Reading the interface of a minibinder for an ascorbate-specific EIIA protein

A loop tyrosine is the landmark of this site on the ascorbate-specific PTS system EIIA component from the Terrabacteria group. The same loop region offers several isoleucines, a histidine and an arginine, while a helix alongside mixes leucines and alanines with charged side chains.

Target sequence: MLTRETIALRVPAADWEEAVRAAGQLLVAAGAAEPRYIEGMLRMVRELGPYIVIMPGVAIPHARPEEGALREGFSLVTLAQPVAFGNPDNDPVHVVIAFCAPDAGTHLETLRHLAEFLGQPEVVARLLAAETPDDVLAMLNG

Starting binder, 64 residues: GLTLVDAARLYGVPIDEEMDEEEREIFSRFKKVVEEAGRPLSLKEYVDIYMKAYKEVKAERAAQ

The two are predicted to dock like this:
Amino acid sequence: MLTRETIALRVPAADWEEAVRAAGQLLVAAGAAEPRYIEGMLRMVRELGPYIVIMPGVAIPHARPEEGALREGFSLVTLAQPVAFGNPDNDPVHVVIAFCAPDAGTHLETLRHLAEFLGQPEVVARLLAAETPDDVLAMLNG
Amino acid sequence: GLTLVDAARLYGVPIDEEMDEEEREIFSRFKKVVEEAGRPLSLKEYVDIYMKAYKEVKAERAAQ
């Protein structure tokens, strides 16, 4: 669930690792994940490459449920400056949406909800225009 | 666009490790539908296809 607590706008990050940590820390602060979940997310990208950059400008970092996911959660970060993740088709990244879920079935439902949100017209441009977390939350209602 | 391998990683499928029998069955159904589509798929389309395969396999195994 996205909340004001899990949304951060115009976050500075020097590289992809800082961007992922910022999004992951919001999940930890909200109690959705343990700190080791952040390390799991970083490991997935280091080992498997930037598969998490799933459309132009958007990365969706995650780790496996057993790597410290406590409950379903989302965080959303817009970056102060775009960041390269190493994905030739979709870089640079402007928006980082981390997610976690406590089991495989919930993981898939969480991903389905995320895919529906990201399917909105001009979603990246609208997210970058957001000035407050409430602007982002309003996009969830359509 | 997303590849089949990218989509599997997003679902948390351990494609770099040995899948168990259930995961393998789910992935096989998913792969068949994706290959039969014969066109680039969106994230939503990939997820919907995988979700259907997941639910089918879970329901069949619960009936055993």

At the start, the binder's helix 1 lies against target L48, Y51, I54 and I60, and its helix 3 covers target L108, L111, R112 and A115. Every structure here is a model, and every effect on binding is predicted from those models rather than measured. Each mutant is made from the best design so far, and its replacements carry forward only if it improves on that design. Replacements always refer to binder positions.

Mutant 1. R9F/P14D changes an arginine in helix 1 and a loop proline. Binder R9 rests on target L48 and Y51 and hydrogen-bonds to the L48 backbone, while P14 only grazes target R64. With both replacements in place, the binder is predicted to bind worse. The model finds no reliable placement, so the contacts cannot explain the result, and either replacement could be responsible.

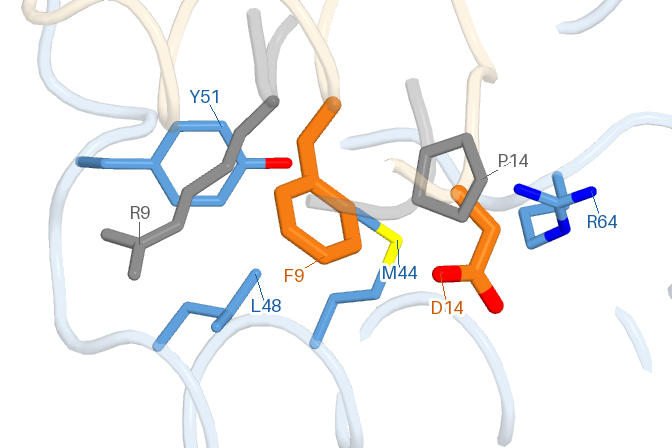
R9F/P14D near target M44, L48, Y51 and R64, with old side chains in gray, new ones in orange and target residues in blue. Throughout, dashed lines are the polar contacts of just the one model drawn; the text follows the consensus of the predictions, so the two can differ.

Mutant 2. R9K/D16F replaces the same arginine, along with a loop aspartate that has no lasting contact with the target. In the modelled complex, this variant binds about as favorably as the starting design. K9 reproduces the arginine's packing and backbone hydrogen bond, F16 reaches target L48, and binder K44 settles against target E116. Lysine looks like a fair stand-in for arginine, although the two replacements could be offsetting each other.

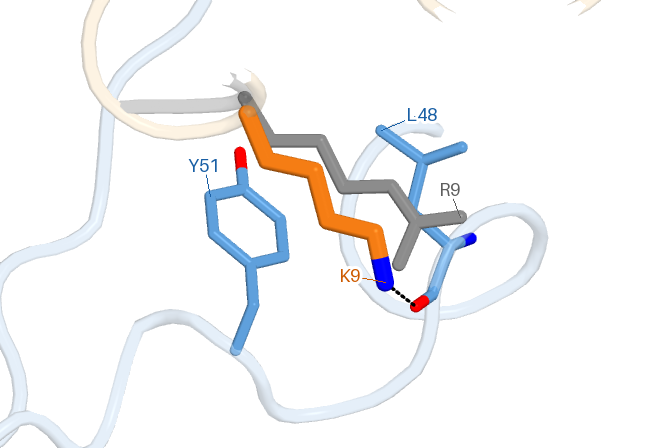
R9K beside target L48 and Y51.

Mutant 3. K44L replaces a helix 3 lysine that just brushes target A115 and E116. The prediction is a tighter binder, and K44L carries forward. L44 sits against target R112, A115 and E116, although binder D6 loses target Y51 and binder L43 loses target I54. Leucine probably suits the surface formed by the alanine and the carbon stems of its charged neighbors.

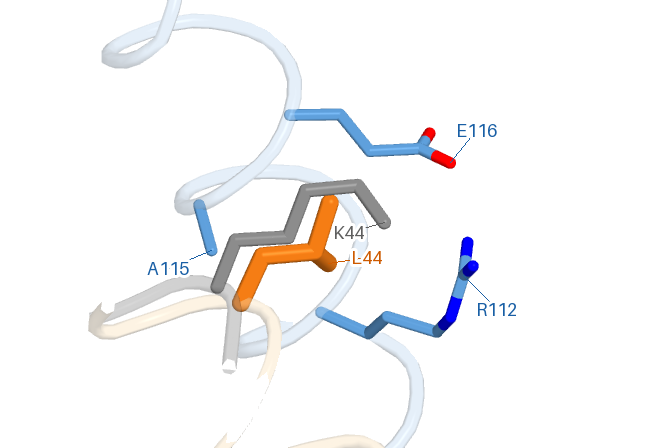
K44L with target R112, A115 and E116.

Mutant 4. L44Y puts an aromatic ring where the new leucine meets target R112, A115 and E116. With tyrosine there, the binder is expected to bind about the same, so leucine stays. Y44 touches the same residues, and binder K55 now lies near the like-charged target R112. The position apparently has room for tyrosine, with no net benefit.

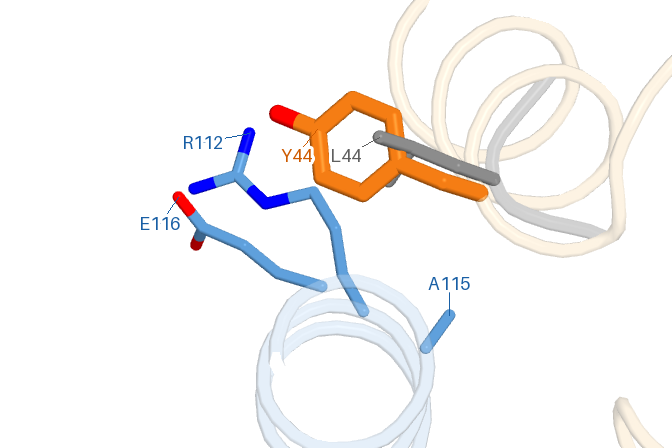
L44Y against target R112, A115 and E116.

Mutant 5. R9Y/Y11N alters helix 1, where R9 currently lies on target L48 and Y51, and Y11 on target L108 and L111. In the computed complex, this variant binds far more favorably than the best design so far, and both replacements are kept. Y9 retains the arginine's partners, while N11 touches only L108. Elsewhere, binder L2, D6 and D16 pick up target I54, Y51 and L48, respectively. A smaller residue at 11 may let this side of the binder seat better, but the credit belongs to the pair.

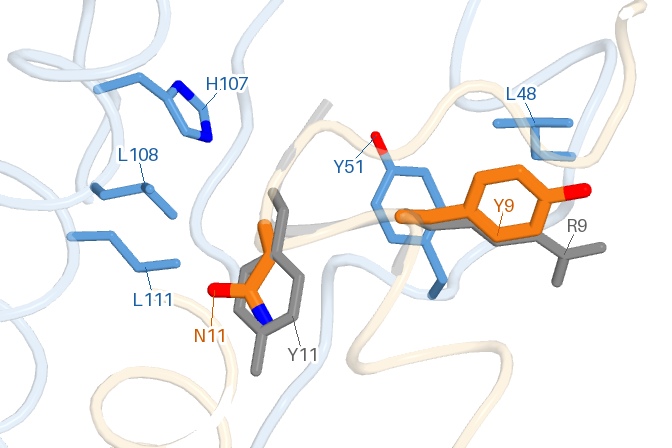
R9Y/Y11N among target L48, Y51, H107, L108 and L111.

Mutant 6. G12N/D16E changes the loop after helix 1. G12 skims target H107, and D16 now forms a salt bridge with target R64, touches target L48 and sits near the negative charge of target E47. The pair is predicted to loosen binding. N12 hydrogen-bonds with target H107, R64 and the A63 backbone, but E16 has no stable contact, and binder E17 also loses its salt bridge to R64. The new hydrogen bonds probably fail to repay the lost charge pairing.

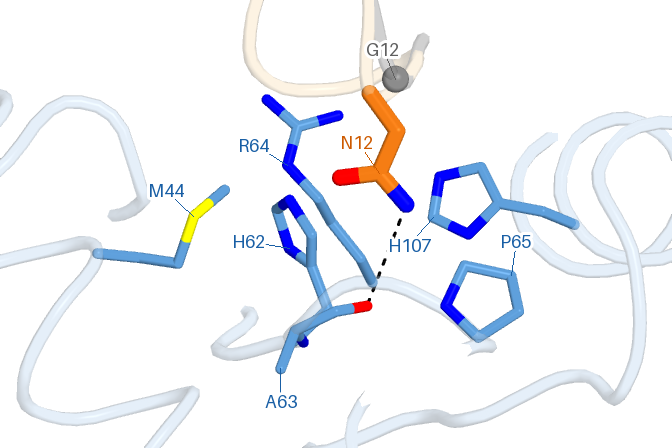
G12N with target H62, A63, R64 and H107 among the surrounding residues.

Mutant 7. D48L/Y50M replaces two helix 3 residues: D48, which forms a salt bridge with target R112, and Y50, which leans on target L108. With these in place, predicted binding is much worse. The new leucine and methionine still touch R112 and L108, respectively, but the binder shifts. Its Y9 and L10 come off target Y51, and L10 also leaves target I60. Losing the salt bridge is a plausible cause, though Y50M may contribute.

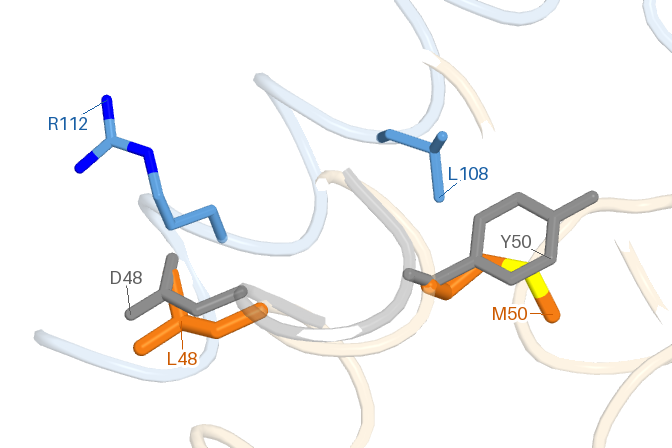
D48L/Y50M next to target L108 and R112.

Mutant 8. L10A trims a helix 1 leucine that nestles among target Y51, I54 and I60 and whose backbone hydrogen-bonds to target H107. The modelled variant binds far less favorably than the best design so far. A10 makes no persistent contact, and the binder moves, with L2, D6 and Y9 losing contacts as others form elsewhere. This suggests that the leucine anchors helix 1 in a hydrophobic patch that a methyl group cannot fill.

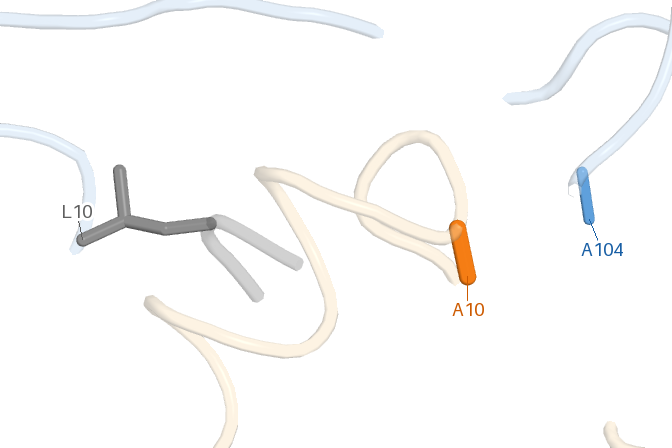
L10A near target A104, with the old binder laid onto the new pose.

Mutant 9. L44D introduces a short acid where leucine contacts target R112, A115 and E116. It is expected to make a much looser binder. No dependable bound arrangement emerges, so the explanation rests on chemistry alone: aspartate gives up nonpolar surface and may be repelled by E116, even with an arginine nearby.

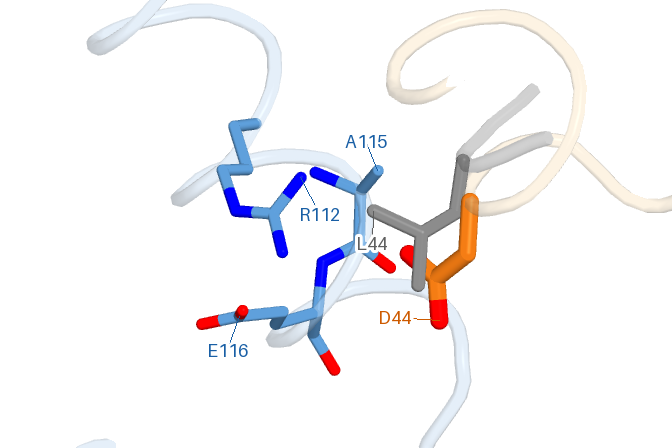
L44D beside target R112, A115 and E116.

Mutant 10. D16F, this time alone, replaces the aspartate that pairs with target R64 and lies by target L48 and E47. With phenylalanine there, the binder is predicted to bind much worse. F16 finds no consistent partner, and the missing salt bridge is the likely cost. The same replacement is part of the neutral mutant 2, but there D16 has no contact to lose, so the background seems to matter.

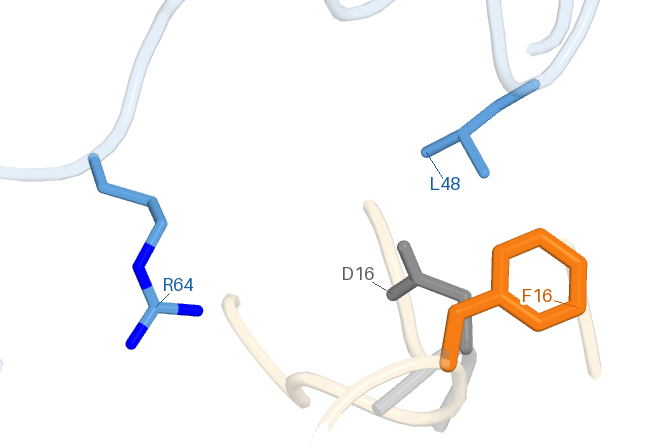
D16F with target L48 and R64.

Mutant 11. L43F enlarges a helix 3 leucine that touches target A115. In the modelled complex, the variant binds far less favorably than the best design so far. F43 reaches target I54, I60 and L111 as well as A115, but binder D16 loses target L48 and binder L44 loses target R112. The ring may act as a wedge, gaining contacts of its own at the expense of the wider fit.

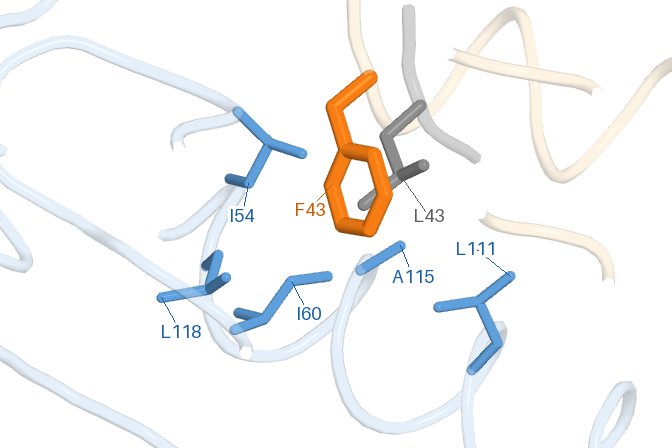
L43F among target I54, I60, L111, A115 and L118.

Mutant 12. L44Y/M51Y changes the leucine on target R112, A115 and E116 and the methionine that spans target L108, E109 and R112. The computed result is a much looser binder. Y44 keeps the leucine's partners, but the binder's new Y51 touches only L108, and binder D16 leaves target L48. Since L44Y alone is neutral in an earlier background, suspicion falls on M51Y, whose rigid ring may follow the helix surface less well than a flexible methionine.

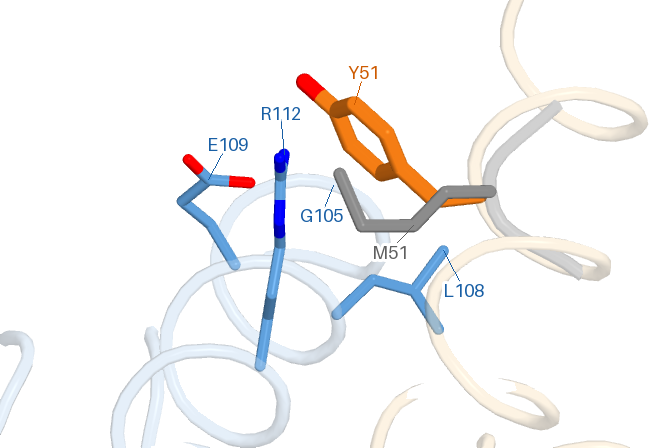
M51Y facing target G105, L108, E109 and R112.

Mutant 13. Y9K replaces the binder tyrosine lying against target L48 and Y51. With lysine in place, the binder is predicted to bind better, and Y9K carries forward. K9 keeps both contacts and adds a hydrogen bond to the L48 backbone. Its carbon chain probably supplies the packing while its amino group reaches a backbone carbonyl, much as arginine does in the starting design.

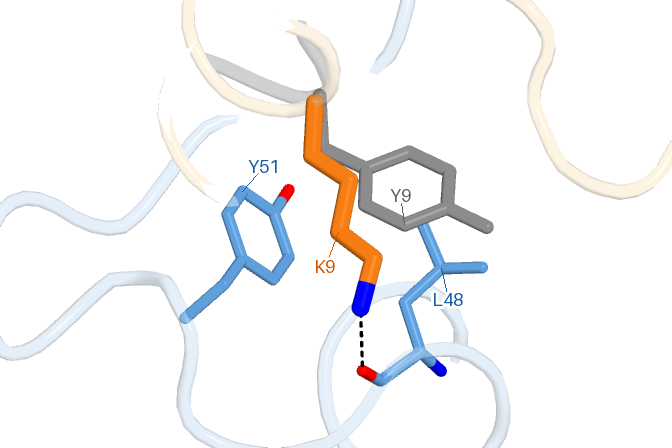
Y9K alongside target L48 and Y51.

Mutant 14. L43M puts a longer, unbranched side chain in place of the leucine on target A115. In the computed complex, it binds less favorably than the best design so far. M43 keeps A115 and adds target I54 and L111. The contacts do not explain the drop, but as with phenylalanine, reaching more of the target from here brings no advantage.

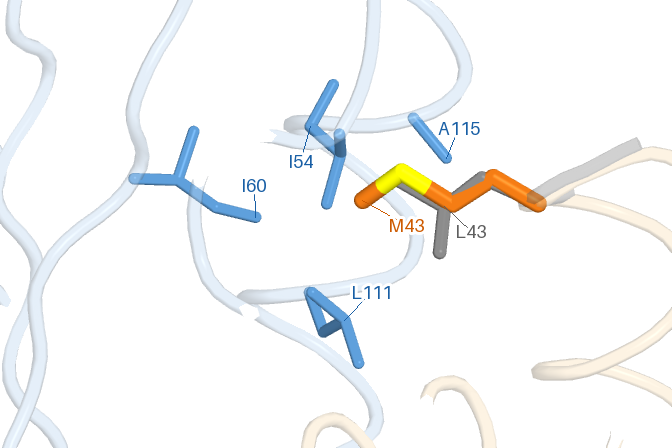
L43M with target I54, I60, L111 and A115.

Mutant 15. L2P/D48A replaces the loop leucine resting on target I54 and the aspartate paired with target R112. Together they are predicted to loosen binding greatly. The model cannot place this binder with any certainty. Alanine cannot form the salt bridge, and proline has less reach than leucine and restricts the backbone, so either or both could be responsible.

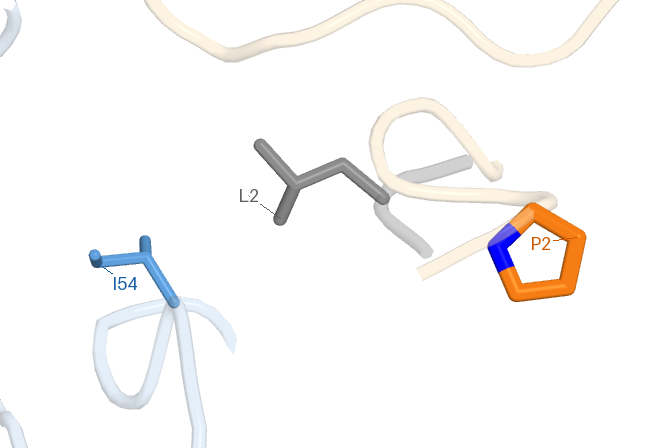
L2P near target I54, with the variant laid onto the earlier design's pose.

Mutant 16. L44F brings phenylalanine to the leucine's spot on target R112, A115 and E116. With it in place, the binder is expected to bind much worse, and the model yields no trustworthy arrangement. Bulk alone is a poor explanation, because tyrosine is tolerated in mutant 4. The missing hydroxyl or the changed background might matter, but the cause remains open.

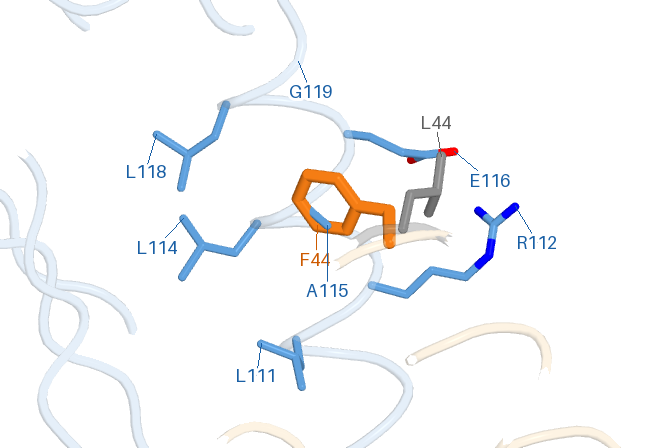
L44F near target R112, A115, E116 and their neighbors, with the variant overlaid on the earlier design's pose.

Mutant 17. E17W replaces the loop glutamate that, together with binder D16, forms salt bridges to target R64. The modelled variant binds far less favorably than the best design so far. W17 still lies against R64 but cannot pair with its charge. The arginine appears to be better served by a carboxylate than by a large aromatic surface.

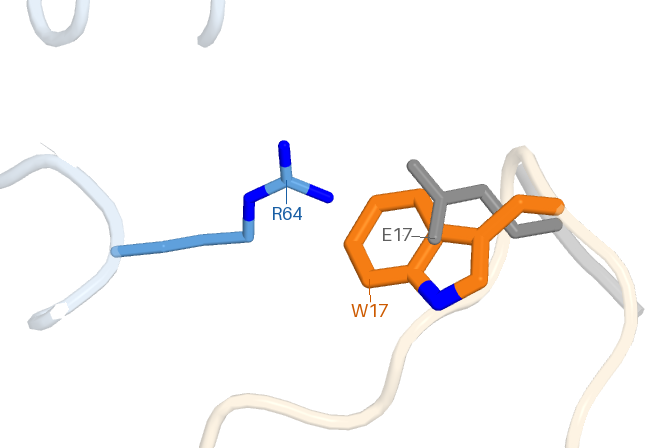
E17W beside target R64.

Mutant 18. D48W changes only the aspartate that pairs with target R112. The prediction is a much looser binder, with no well-defined placement on the target. Tryptophan's size may play a part, but every mutant that removes this acid fares far worse, which points to the salt bridge as the common factor.

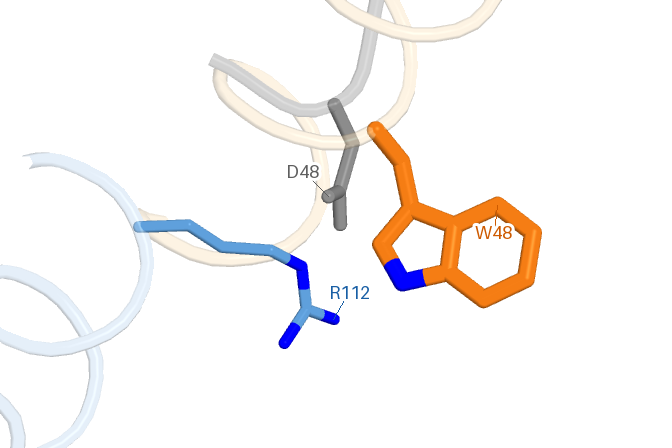
D48W near target R112, with the variant superimposed on the earlier design's pose.

Mutant 19. L10K/N11I replaces the leucine set among target Y51, I54 and I60 and the asparagine touching target L108. With both in place, predicted binding is much worse. K10 contacts only I54, including a hydrogen bond to its backbone, and I11 touches target L111 instead of L108. Binder K9 loses its hydrogen bond to target L48, and binder L2 comes off I54. A charge in the hydrophobic patch is a likely problem, though N11I cannot be cleared.

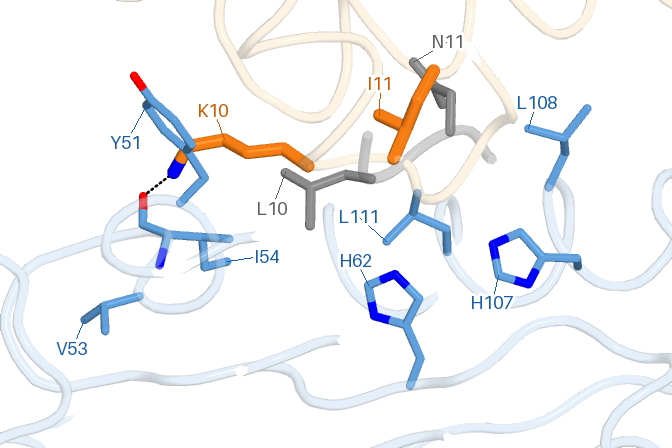
L10K/N11I with target residues including Y51, I54, H107, L108 and L111.

The best design overall is mutant 13. It differs from the start by R9K/Y11N/K44L, is predicted to bind far better than the starting design, and has a confidently modelled interface.

Final sequence: GLTLVDAAKLNGVPIDEEMDEEEREIFSRFKKVVEEAGRPLSLLEYVDIYMKAYKEVKAERAAQ

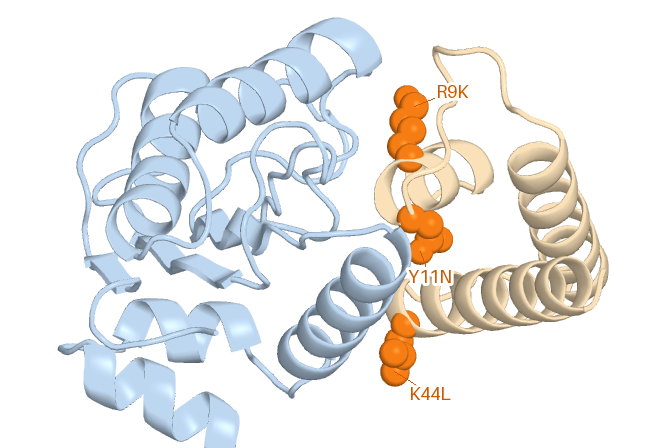
The whole final complex, with the target in pale blue, the binder in pale orange and the side chains that differ from the start as orange spheres.

So what does this target want from a binder? On the loop side, the predictions favor leucine at binder position 10, against target Y51, I54 and I60, with binder L2 and D6 packing alongside. Position 9 suits a long, flexible hydrogen-bond donor such as lysine, which can lie on target L48 and Y51 and still reach the L48 backbone. Asparagine at 11 belongs to a strongly favored pair, but its own contribution is never isolated.

Along the target helix, the predictions favor medium-sized nonpolar side chains: leucines at binder 43 and 44 around target A115, and probably methionine at binder 51 across target L108, E109 and R112. Binder V47, Y50 and Y54 complete that face, though none is tested alone. The models also favor acidic partners for both target arginines, with binder D16 and E17 at R64 and binder D48 at R112.

The predictions argue against removing those acids, shrinking or probably charging position 10, putting methionine or phenylalanine at 43, and putting aspartate or phenylalanine at 44. They also argue against judging a side chain by how much it touches, since several mutants add local contacts and are still expected to bind worse.